Designing a minibinder against a Sphingobium BLUF domain-containing protein

A phenylalanine on a helix, with further aromatic and several charged side chains nearby, is the most distinctive residue of the site considered here. The target is the BLUF domain-containing protein of Sphingobium phenoxybenzoativorans, or possibly one domain of it, and the binder is a helical protein of 74 residues. All structures and binding outcomes below come from computation, and none from measurement.

Target sequence: MALTICANAALQKKRQLDIRRKANRSGFFNAVPYGAGMRTGLNSWLYISESTLSFGETPSAIEAIIKVSRSRNATLDVTGALLFSGTRFVQFLEGPFDSISALQASIRNDARHRNVTTLSVRVLNERQFGGWALAFEGESAFVEKVLDKAMTHHQAGSRQGVDSLLTLLKRFS

Starting binder: MTIEEKIEELEEIAVENGDVELIDEAADFAEGLSEIKKKLGSGKSEKEYEFYKALYKILDEELDEALDEIEEKQ

Predicted structure:
């Protein structure tokens, strides 16, 4: 707990220094998803990733993820939902900038998945979820197809896939 | 139009045009519908029922868009 708090403070300071060095950082190398007000606004992150869990590991690993995430996200003032399709994770997280930044770093380094792909990063006007929950866990051919279609829409520059995934995630909140 | 009728129309257009990718897409929709109907009929928990109802709605919307996209290409 103390190390996580210290890491968050260091990350915030590093972020401030980077902003000062780059007077117009947004859009310089890549399309920057965050706009004005990201440090004071409600930040959100939607990602999809590939599970690295074996069939035998999956039930206990999912249980552990839920237990840790529920407590950690409540402490960080983060709400959202997680979906597990049998092969892939989809998660939406919303909360303070520093909390979302810390979770992004932690989640990208988690060995239980790979190929973490950001589908949406936005500053929101209001929370979409009342808490953090597991929206779905199970094997479903159609859920897999919806995830495939969401990736296709994302690659084509359309937000249609993001909207579909958010709809699925919200049905449990 | 029912979801079944939308899937049948999509498949019919795909076959008429010789569009193998669209034929495969229509089959994916049919498989998805079959799964959703099975899960909705199983008497599962309220949360699982609401999830599959959401999937049904998404399926219906994706079918409308698939049919609309074909109409625009003609």
């Amino acid at each position: 707990m103390a190390l996580t708090i210290c890491a968050n403070a260091a990350l915030q300071k590093k972020r401030q220094l980077d902003i000062r060095r780059k007077a117009n950082r947004s859009g310089f190398f890549n399309a920057v998803p965050y706009g004005a007000g990201m440090r004071t606004g409600l930040n959100s992150w939607l990602y999809i990733s590939e599970s690295t869990l074996s069939f035998g590991e999956t039930p206990s690993a999912i249980e552990a993820i839920i237990k840790v995430s529920r407590s950690r996200n409540a402490t960080l003032d983060v709400t959202g939902a997680l979906l597990f399709s049998g092969t892939r994770f989809v998660q939406f997280l919303e909360g303070p900038f520093d909390s979302i930044s810390a979770l992004q770093a932690s989640i990208r380094n988690d060995a239980r998945h790979r190929n973490v792909t950001t589908l949406s990063v936005r500053v929101l006007n209001e929370r979409q979820f009342g808490g953090w929950a597991l929206a779905f866990e199970g094997e479903s051919a159609f859920v897999e197809k919806v995830l495939d279609k969401a990736m296709t829409h994302h690659q084509a520059g359309s937000r249609q896939g993001v909207d579909s995934l958010l709809t699925l995630l919200k049905r449990f909140s | 139009m029912t979801i079944e009728e939308k899937i049948e129309e999509l498949e019919e257009i795909a076959v008429e045009n010789g569009d193998v990718e669209l034929i495969d897409e229509a089959a994916d929709f049919a498989e998805g519908l079959s799964e959703i109907k099975k899960k909705l009929g199983s008497g599962k928990s309220e949360k699982e029922y609401e999830f599959y109802k959401a999937l049904y709605k998404i399926l219906d919307e994706e079918l409308d868009e698939a049919l609309d996209e074909i109409e625009e290409k003609q």

That phenylalanine is the target's Phe142. The starting binder has no reliably predicted position on the target. A script chooses the mutations, always in the binder, and each trial is compared with the best design so far, called the parent sequence.

Trial 1 introduces p.Ala54Thr+p.Ile58Leu in the binder's third helix, where neither residue has a defined contact. The variant is neither a better nor a poorer predicted binder and is set aside. It too lacks a reliable placement, so little can be inferred.

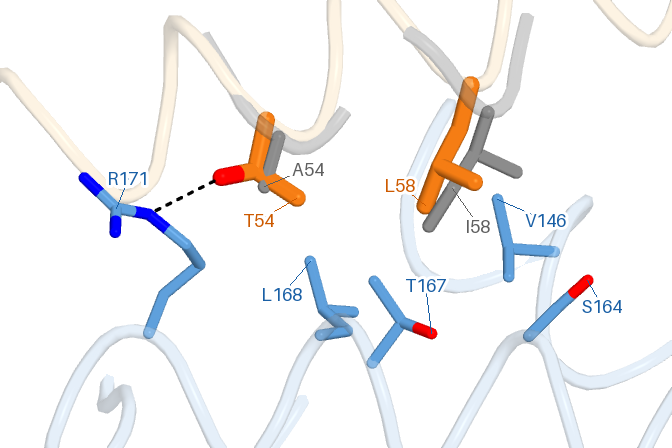
The p.Ala54Thr+p.Ile58Leu sites near target Leu168 and Arg171, with old side chains gray, new ones orange and target residues blue. These views use one predicted model apiece and draw its polar contacts as dashes; the text goes by what most predictions agree on, which may be fewer bonds.

Trial 2 changes two other third-helix residues without defined contacts, p.Phe51Met+p.Lys57Gly. The result is a better predicted binder and becomes the parent sequence. The binder now docks, with Met51 against target Phe136 and Gly57 grazing target Arg171. Flexible methionine may fit the aromatic ring more easily, and removing lysine may relieve repulsion from the arginine.

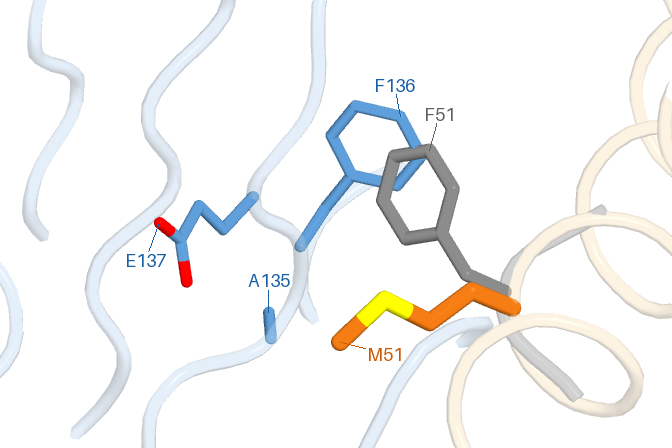
The p.Phe51Met site beside target Ala135, Phe136 and Glu137.

In trial 3, p.Lys47Pro+p.Glu69Arg replaces third-helix residues that lightly touch target Leu134 and Gln160, respectively. This is a far poorer predicted binder and is discarded. No dependable docking remains. Proline may disturb the helix backbone, although the pair does not isolate its effect.

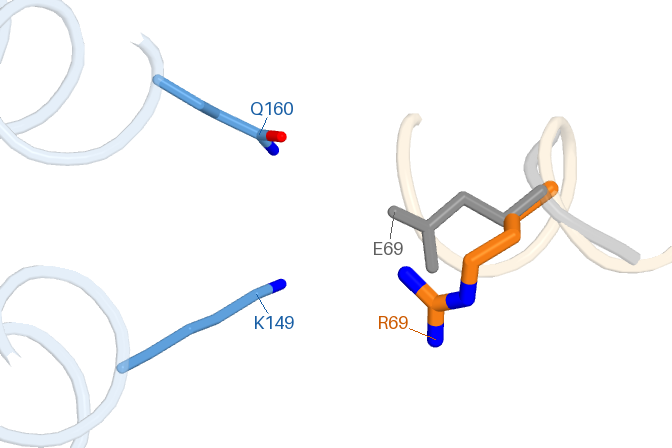
The p.Glu69Arg site with target Lys149 and Gln160.

Trial 4 tests p.Phe29Leu+p.Met51Phe. Phe29, in the binder's second helix, rests on target Phe142, and Met51 on target Phe136. A poorer predicted binder results and is dropped. Its placement is again uncertain, perhaps because an aromatic contact is removed, or because a rigid ring returns to position 51.

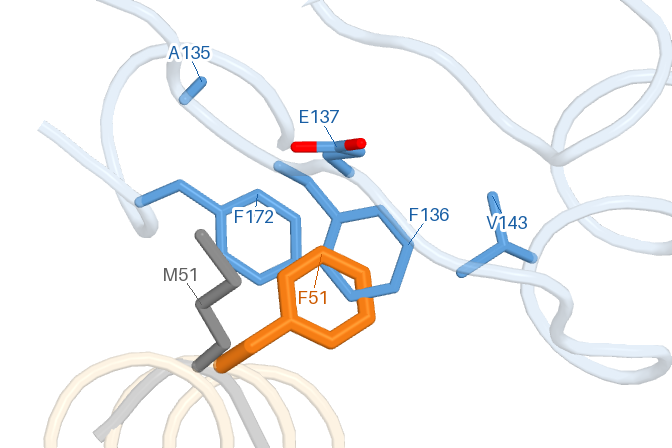
The p.Met51Phe site near target Phe136, Val143 and Phe172.

Trial 5 makes the single mutation p.Ile58Ala, at a residue lying against target Leu168, Arg171 and Phe172. It yields a better predicted binder, the new parent sequence. Ala58 meets target Phe142, and the backbone of binder Gly57 hydrogen-bonds to Arg171, although binder Glu35 loses its hydrogen bond to target Ser140. The smaller side chain probably lets the third helix settle closer.

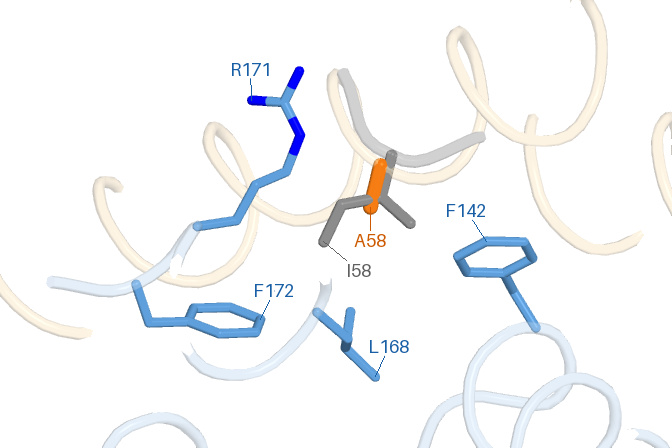
The p.Ile58Ala site among target Phe142, Leu168, Arg171 and Phe172.

Trial 6, p.Ile36Val+p.Leu59Phe, alters residues of the second and third helices that both contact target Phe142. The variant is rejected as a far poorer predicted binder. It cannot be placed with confidence. Shortening one side chain and enlarging the other may spoil the fit around the ring.

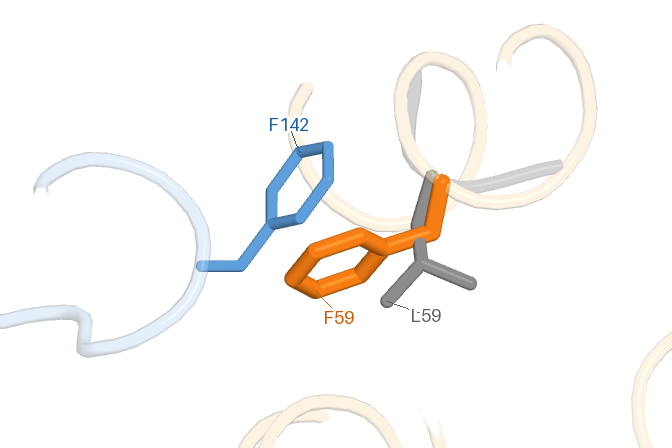
The p.Leu59Phe site beside target Phe142.

Trial 7 brings p.Tyr52Trp+p.Glu61Asp. Tyr52 lies against target Phe136 and hydrogen-bonds to the backbone of target Glu139, while Glu61 forms a salt bridge with target Arg171. The pair gives a better predicted binder and is carried forward. Trp52 covers Phe136 and Ser140, and Asp61 keeps the bridge. As the binder shifts, its Glu35 regains the bond to Ser140, its Glu62 and Glu71 reach target Val146 and Leu11, and Ala58 leaves Phe142. The broader ring may suit this target loop, but either mutation could be responsible.

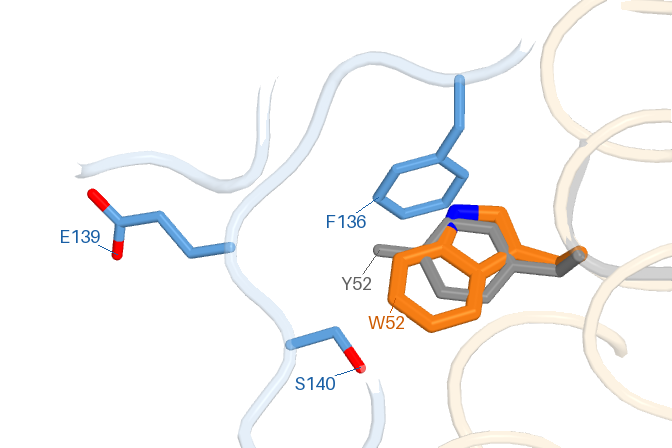
The p.Tyr52Trp site with target Phe136, Glu139 and Ser140.

Trial 8 combines p.Phe29Ile+p.Glu35Leu+p.Glu71Lys. Phe29 now only brushes target Phe142, Glu35 hydrogen-bonds to target Ser140 and the Ala141 backbone, and Glu71 touches target Leu11 and pairs with Arg15. The combination makes a far poorer predicted binder and is not kept. Reliable docking disappears, plausibly because leucine cannot make those hydrogen bonds and lysine would repel Arg15.

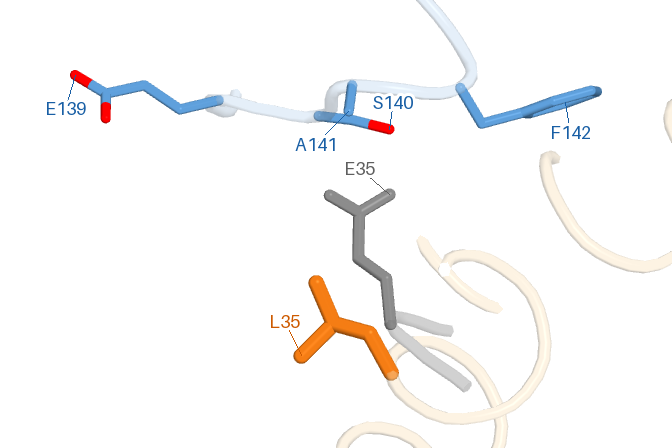
The p.Glu35Leu site near target Ser140, Ala141 and Phe142.

In trial 9, p.Gly41Lys replaces a second-helix residue with no lasting target contact. Predicted binding is about the same, and the parent sequence stays. Lys41 also makes no stable contact, which may explain the tolerance, though the binder shifts and its Glu71 slips off target Leu11.

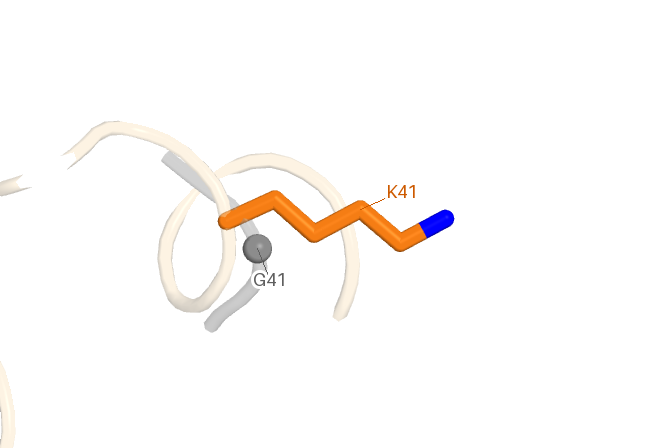
The p.Gly41Lys site, with no target residue close enough to show.

Trial 10 applies p.Leu59Met+p.Glu62Leu+p.Glu69Arg. Leu59 contacts target Phe142, Glu62 touches target Phe142 and Val146 and pairs with Lys149, and Glu69 grazes target Gln160. This better predicted binder takes over as the parent sequence. Met59 stays on Phe142, Leu62 fits against Phe142, Ser164 and Thr167, and Arg69 lies along Gln160. Binder Asp28 and Glu31 gain salt bridges to target Lys149 and Lys145, and Phe29 packs against Phe142 again, while Gly57 loses its bond to Arg171. Leucine probably suits the aromatic neighbor better than a carboxylate does, though the mutations share the credit. Arg69's presence here also points to proline as the likelier problem in trial 3.

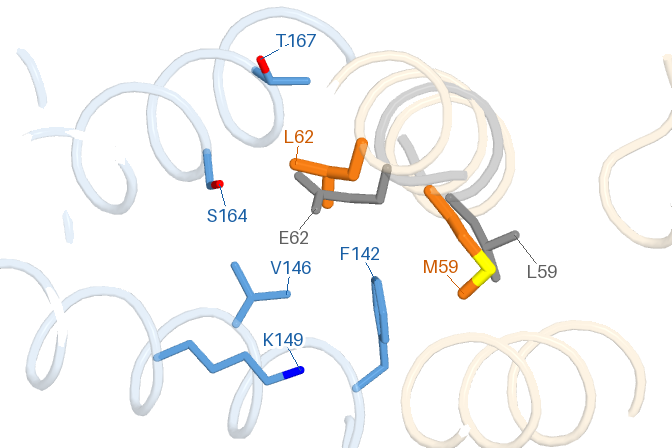
The p.Leu59Met+p.Glu62Leu sites with target Phe142, Val146, Lys149, Ser164 and Thr167.

Trial 11 tests p.Trp52Asn+p.Glu71Trp. Trp52 covers target Phe136 and Ser140, and Glu71 lies against target Leu11 and Arg15, forming a salt bridge with the latter. The outcome is a poorer predicted binder, which is abandoned. Neither new residue holds a contact, and the binder moves, its Met51 leaving target Glu137 and its Ala58 leaving target Leu168. New polar links from binder Asp24, Lys39 and Gly57 apparently fail to make up for the lost packing and charge pair.

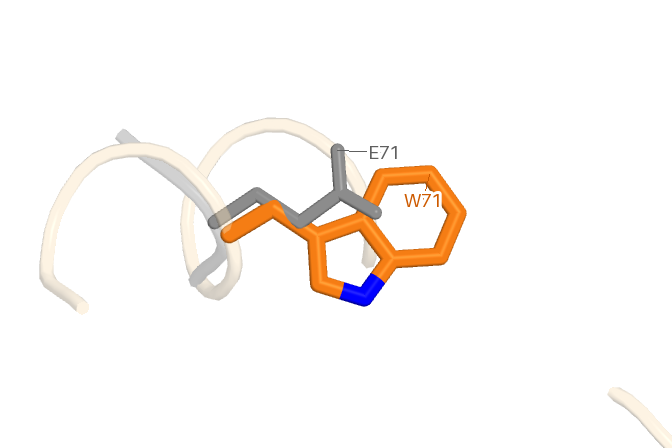
The p.Glu71Trp site, with no target residue within drawing distance.

Trial 12 is p.Asp24Ser, at a second-helix residue with no persistent target contact. The variant is a comparable predicted binder and is not adopted. The binder shifts, but Ser24 likewise finds no partner, suggesting that the position matters little.

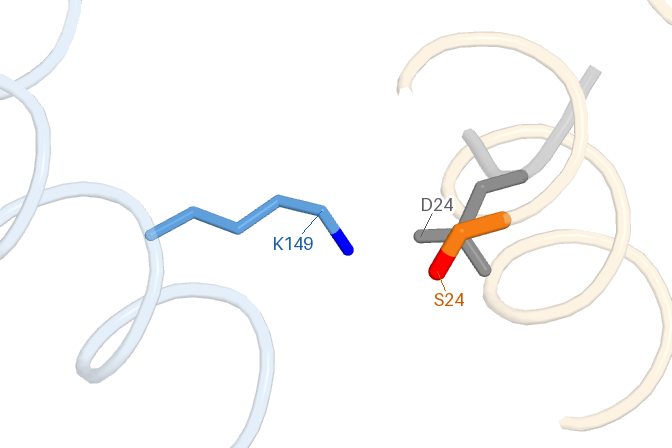
The p.Asp24Ser site near target Lys149.

Trial 13, p.Glu72Ala, removes a third-helix residue's salt bridge to target Lys22. Predicted binding hardly changes, so the parent sequence stands. The binder moves and Ala72 holds no contact. A bridge so near the chain end may be too exposed to contribute much.

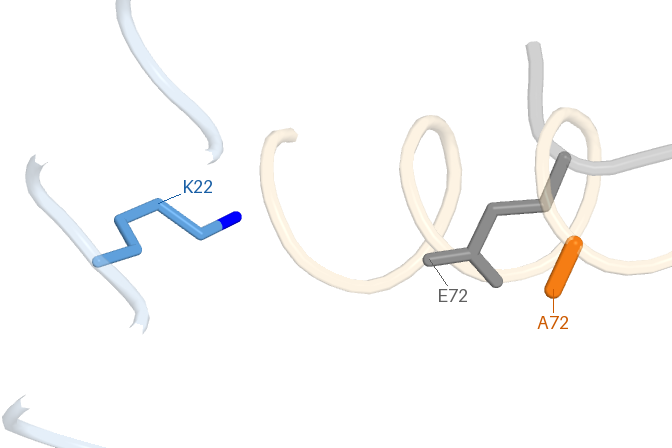
The p.Glu72Ala site with target Lys22.

In trial 14, p.Met1Ile+p.Gly57Ala changes the N-terminal residue, which has no regular contact, and the glycine that skims target Arg171. The result, an equivalent predicted binder, is left behind. Ile1 meets target Leu11 and Lys14, Ala57 rests on Arg171, and binder Asp24 pairs with target Lys149. Why these added contacts bring no gain is unclear.

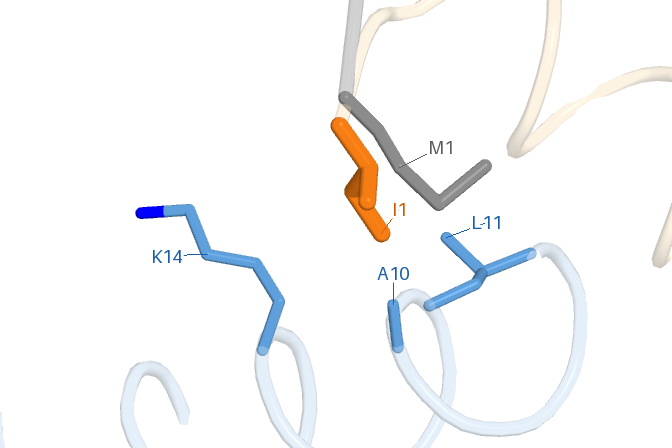
The p.Met1Ile site beside target Ala10, Leu11 and Lys14.

Trial 15 places p.Lys6Asn+p.Ile13Met in the first helix, at residues without sustained target contacts. It produces a far poorer predicted binder and is discarded. The docking becomes unreliable, which the contacts do not explain; the binder's own fold may be disturbed.

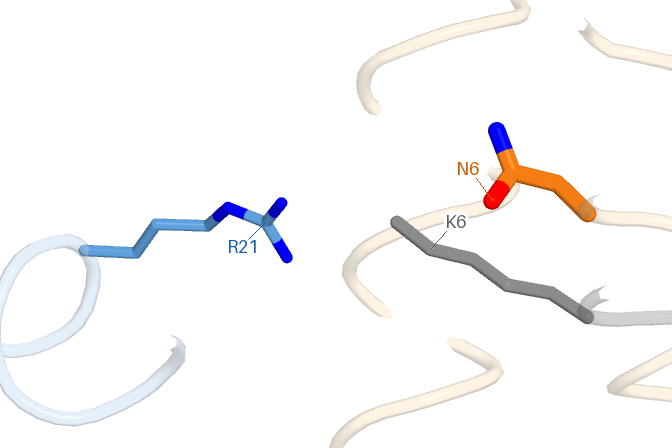
The p.Lys6Asn site near target Arg21.

Trial 16 makes p.Ala54Asn, where alanine touches target Phe172. The variant is much the same as a predicted binder, and the parent sequence is retained. Asn54 keeps the contact, so there seems to be room for a modestly larger, polar group.

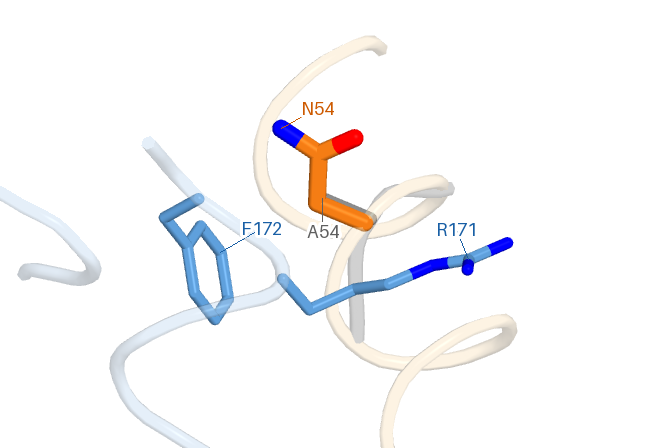
The p.Ala54Asn site with target Arg171 and Phe172.

Trial 17 joins p.Ile23Leu+p.Asp24Ser+p.Ala54Asn, of whose original residues only Ala54 consistently touches the target, at Phe172. No appreciable change in predicted binding follows, and none is kept. Leu23 makes no lasting contact, Ser24 brushes target Lys149 and Asn54 stays on Phe172, consistent with these being permissive positions.

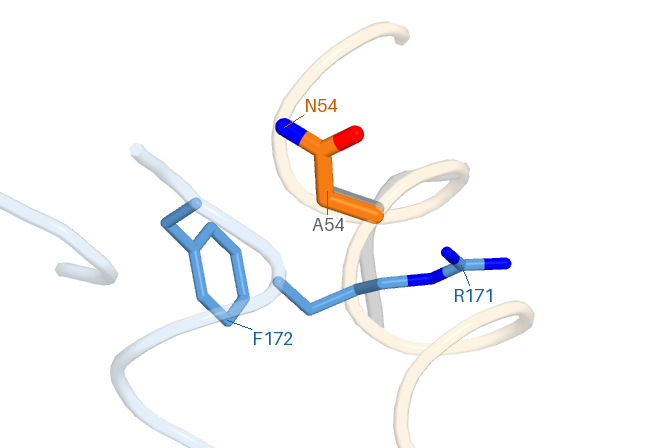
The p.Ala54Asn site of the triple variant, near target Arg171 and Phe172.

Trial 18 introduces p.Glu35Leu+p.Arg69Gln. Glu35 hydrogen-bonds to target Ser140 and the backbone of Ala141 and Phe142, while Arg69 lies along target Gln160. The variant is a far poorer predicted binder and is rejected. Leu35 only grazes Ser140, whereas Gln69 keeps its contact with Gln160 and adds a hydrogen bond. Binder Gly57 regains its bond to target Arg171, and Met51 leaves target Glu137. The likelier cause, though never isolated, is the loss of Glu35, whose carboxylate is suited to the free backbone amides at the start of a target helix.

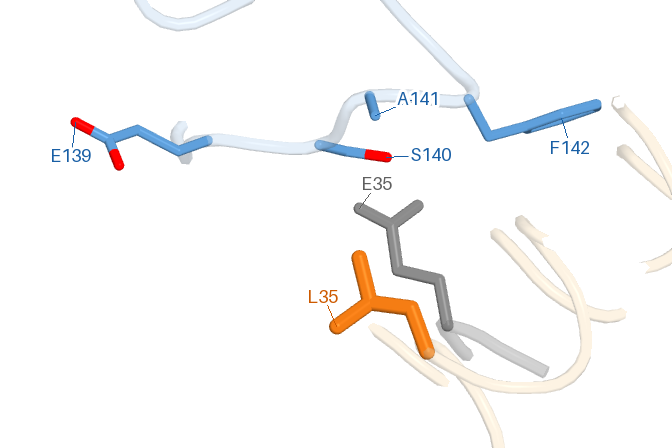
The p.Glu35Leu site beside target Glu139, Ser140, Ala141 and Phe142.

The best design overall is that of trial 10, carrying p.Phe51Met+p.Tyr52Trp+p.Lys57Gly+p.Ile58Ala+p.Leu59Met+p.Glu61Asp+p.Glu62Leu+p.Glu69Arg. It is a far better predicted binder than the start, with a confidently modelled interface.

Final binder: MTIEEKIEELEEIAVENGDVELIDEAADFAEGLSEIKKKLGSGKSEKEYEMWKALYGAMDDLLDEALDRIEEKQ

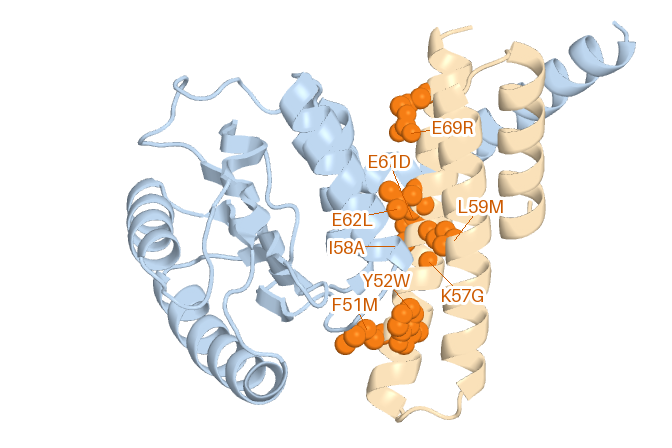
The final complex, with the target pale blue, the binder pale orange and side chains differing from the start as orange spheres.

The predictions favor a hydrophobic center, with binder Phe29, Leu55, Met59 and Leu62 around target Phe142, and Met51, Trp52 and Leu55 on target Phe136. They favor small side chains at binder positions 57 and 58, facing target Arg171, and the gain from alanine at 58 is the only one traced to a single mutation. Around this center they favor acidic binder residues: Glu35 at target Ser140 and the adjoining backbone, Asp28 and Glu31 at Lys145 and Lys149, Asp61 at Arg171, and Glu71 at Arg15. Binder positions 24, 41, 54 and 72 tolerate the changes tried, while Asp68 remains an untested like-charge neighbor of target Asp18. With the caution that these changes came in combinations, the predictions argue against leucine at binder position 35, loss of the ring at 29 or 52, phenylalanine at 51 or 59, proline at 47, lysine or tryptophan at 71, and the paired first-helix changes at 6 and 13.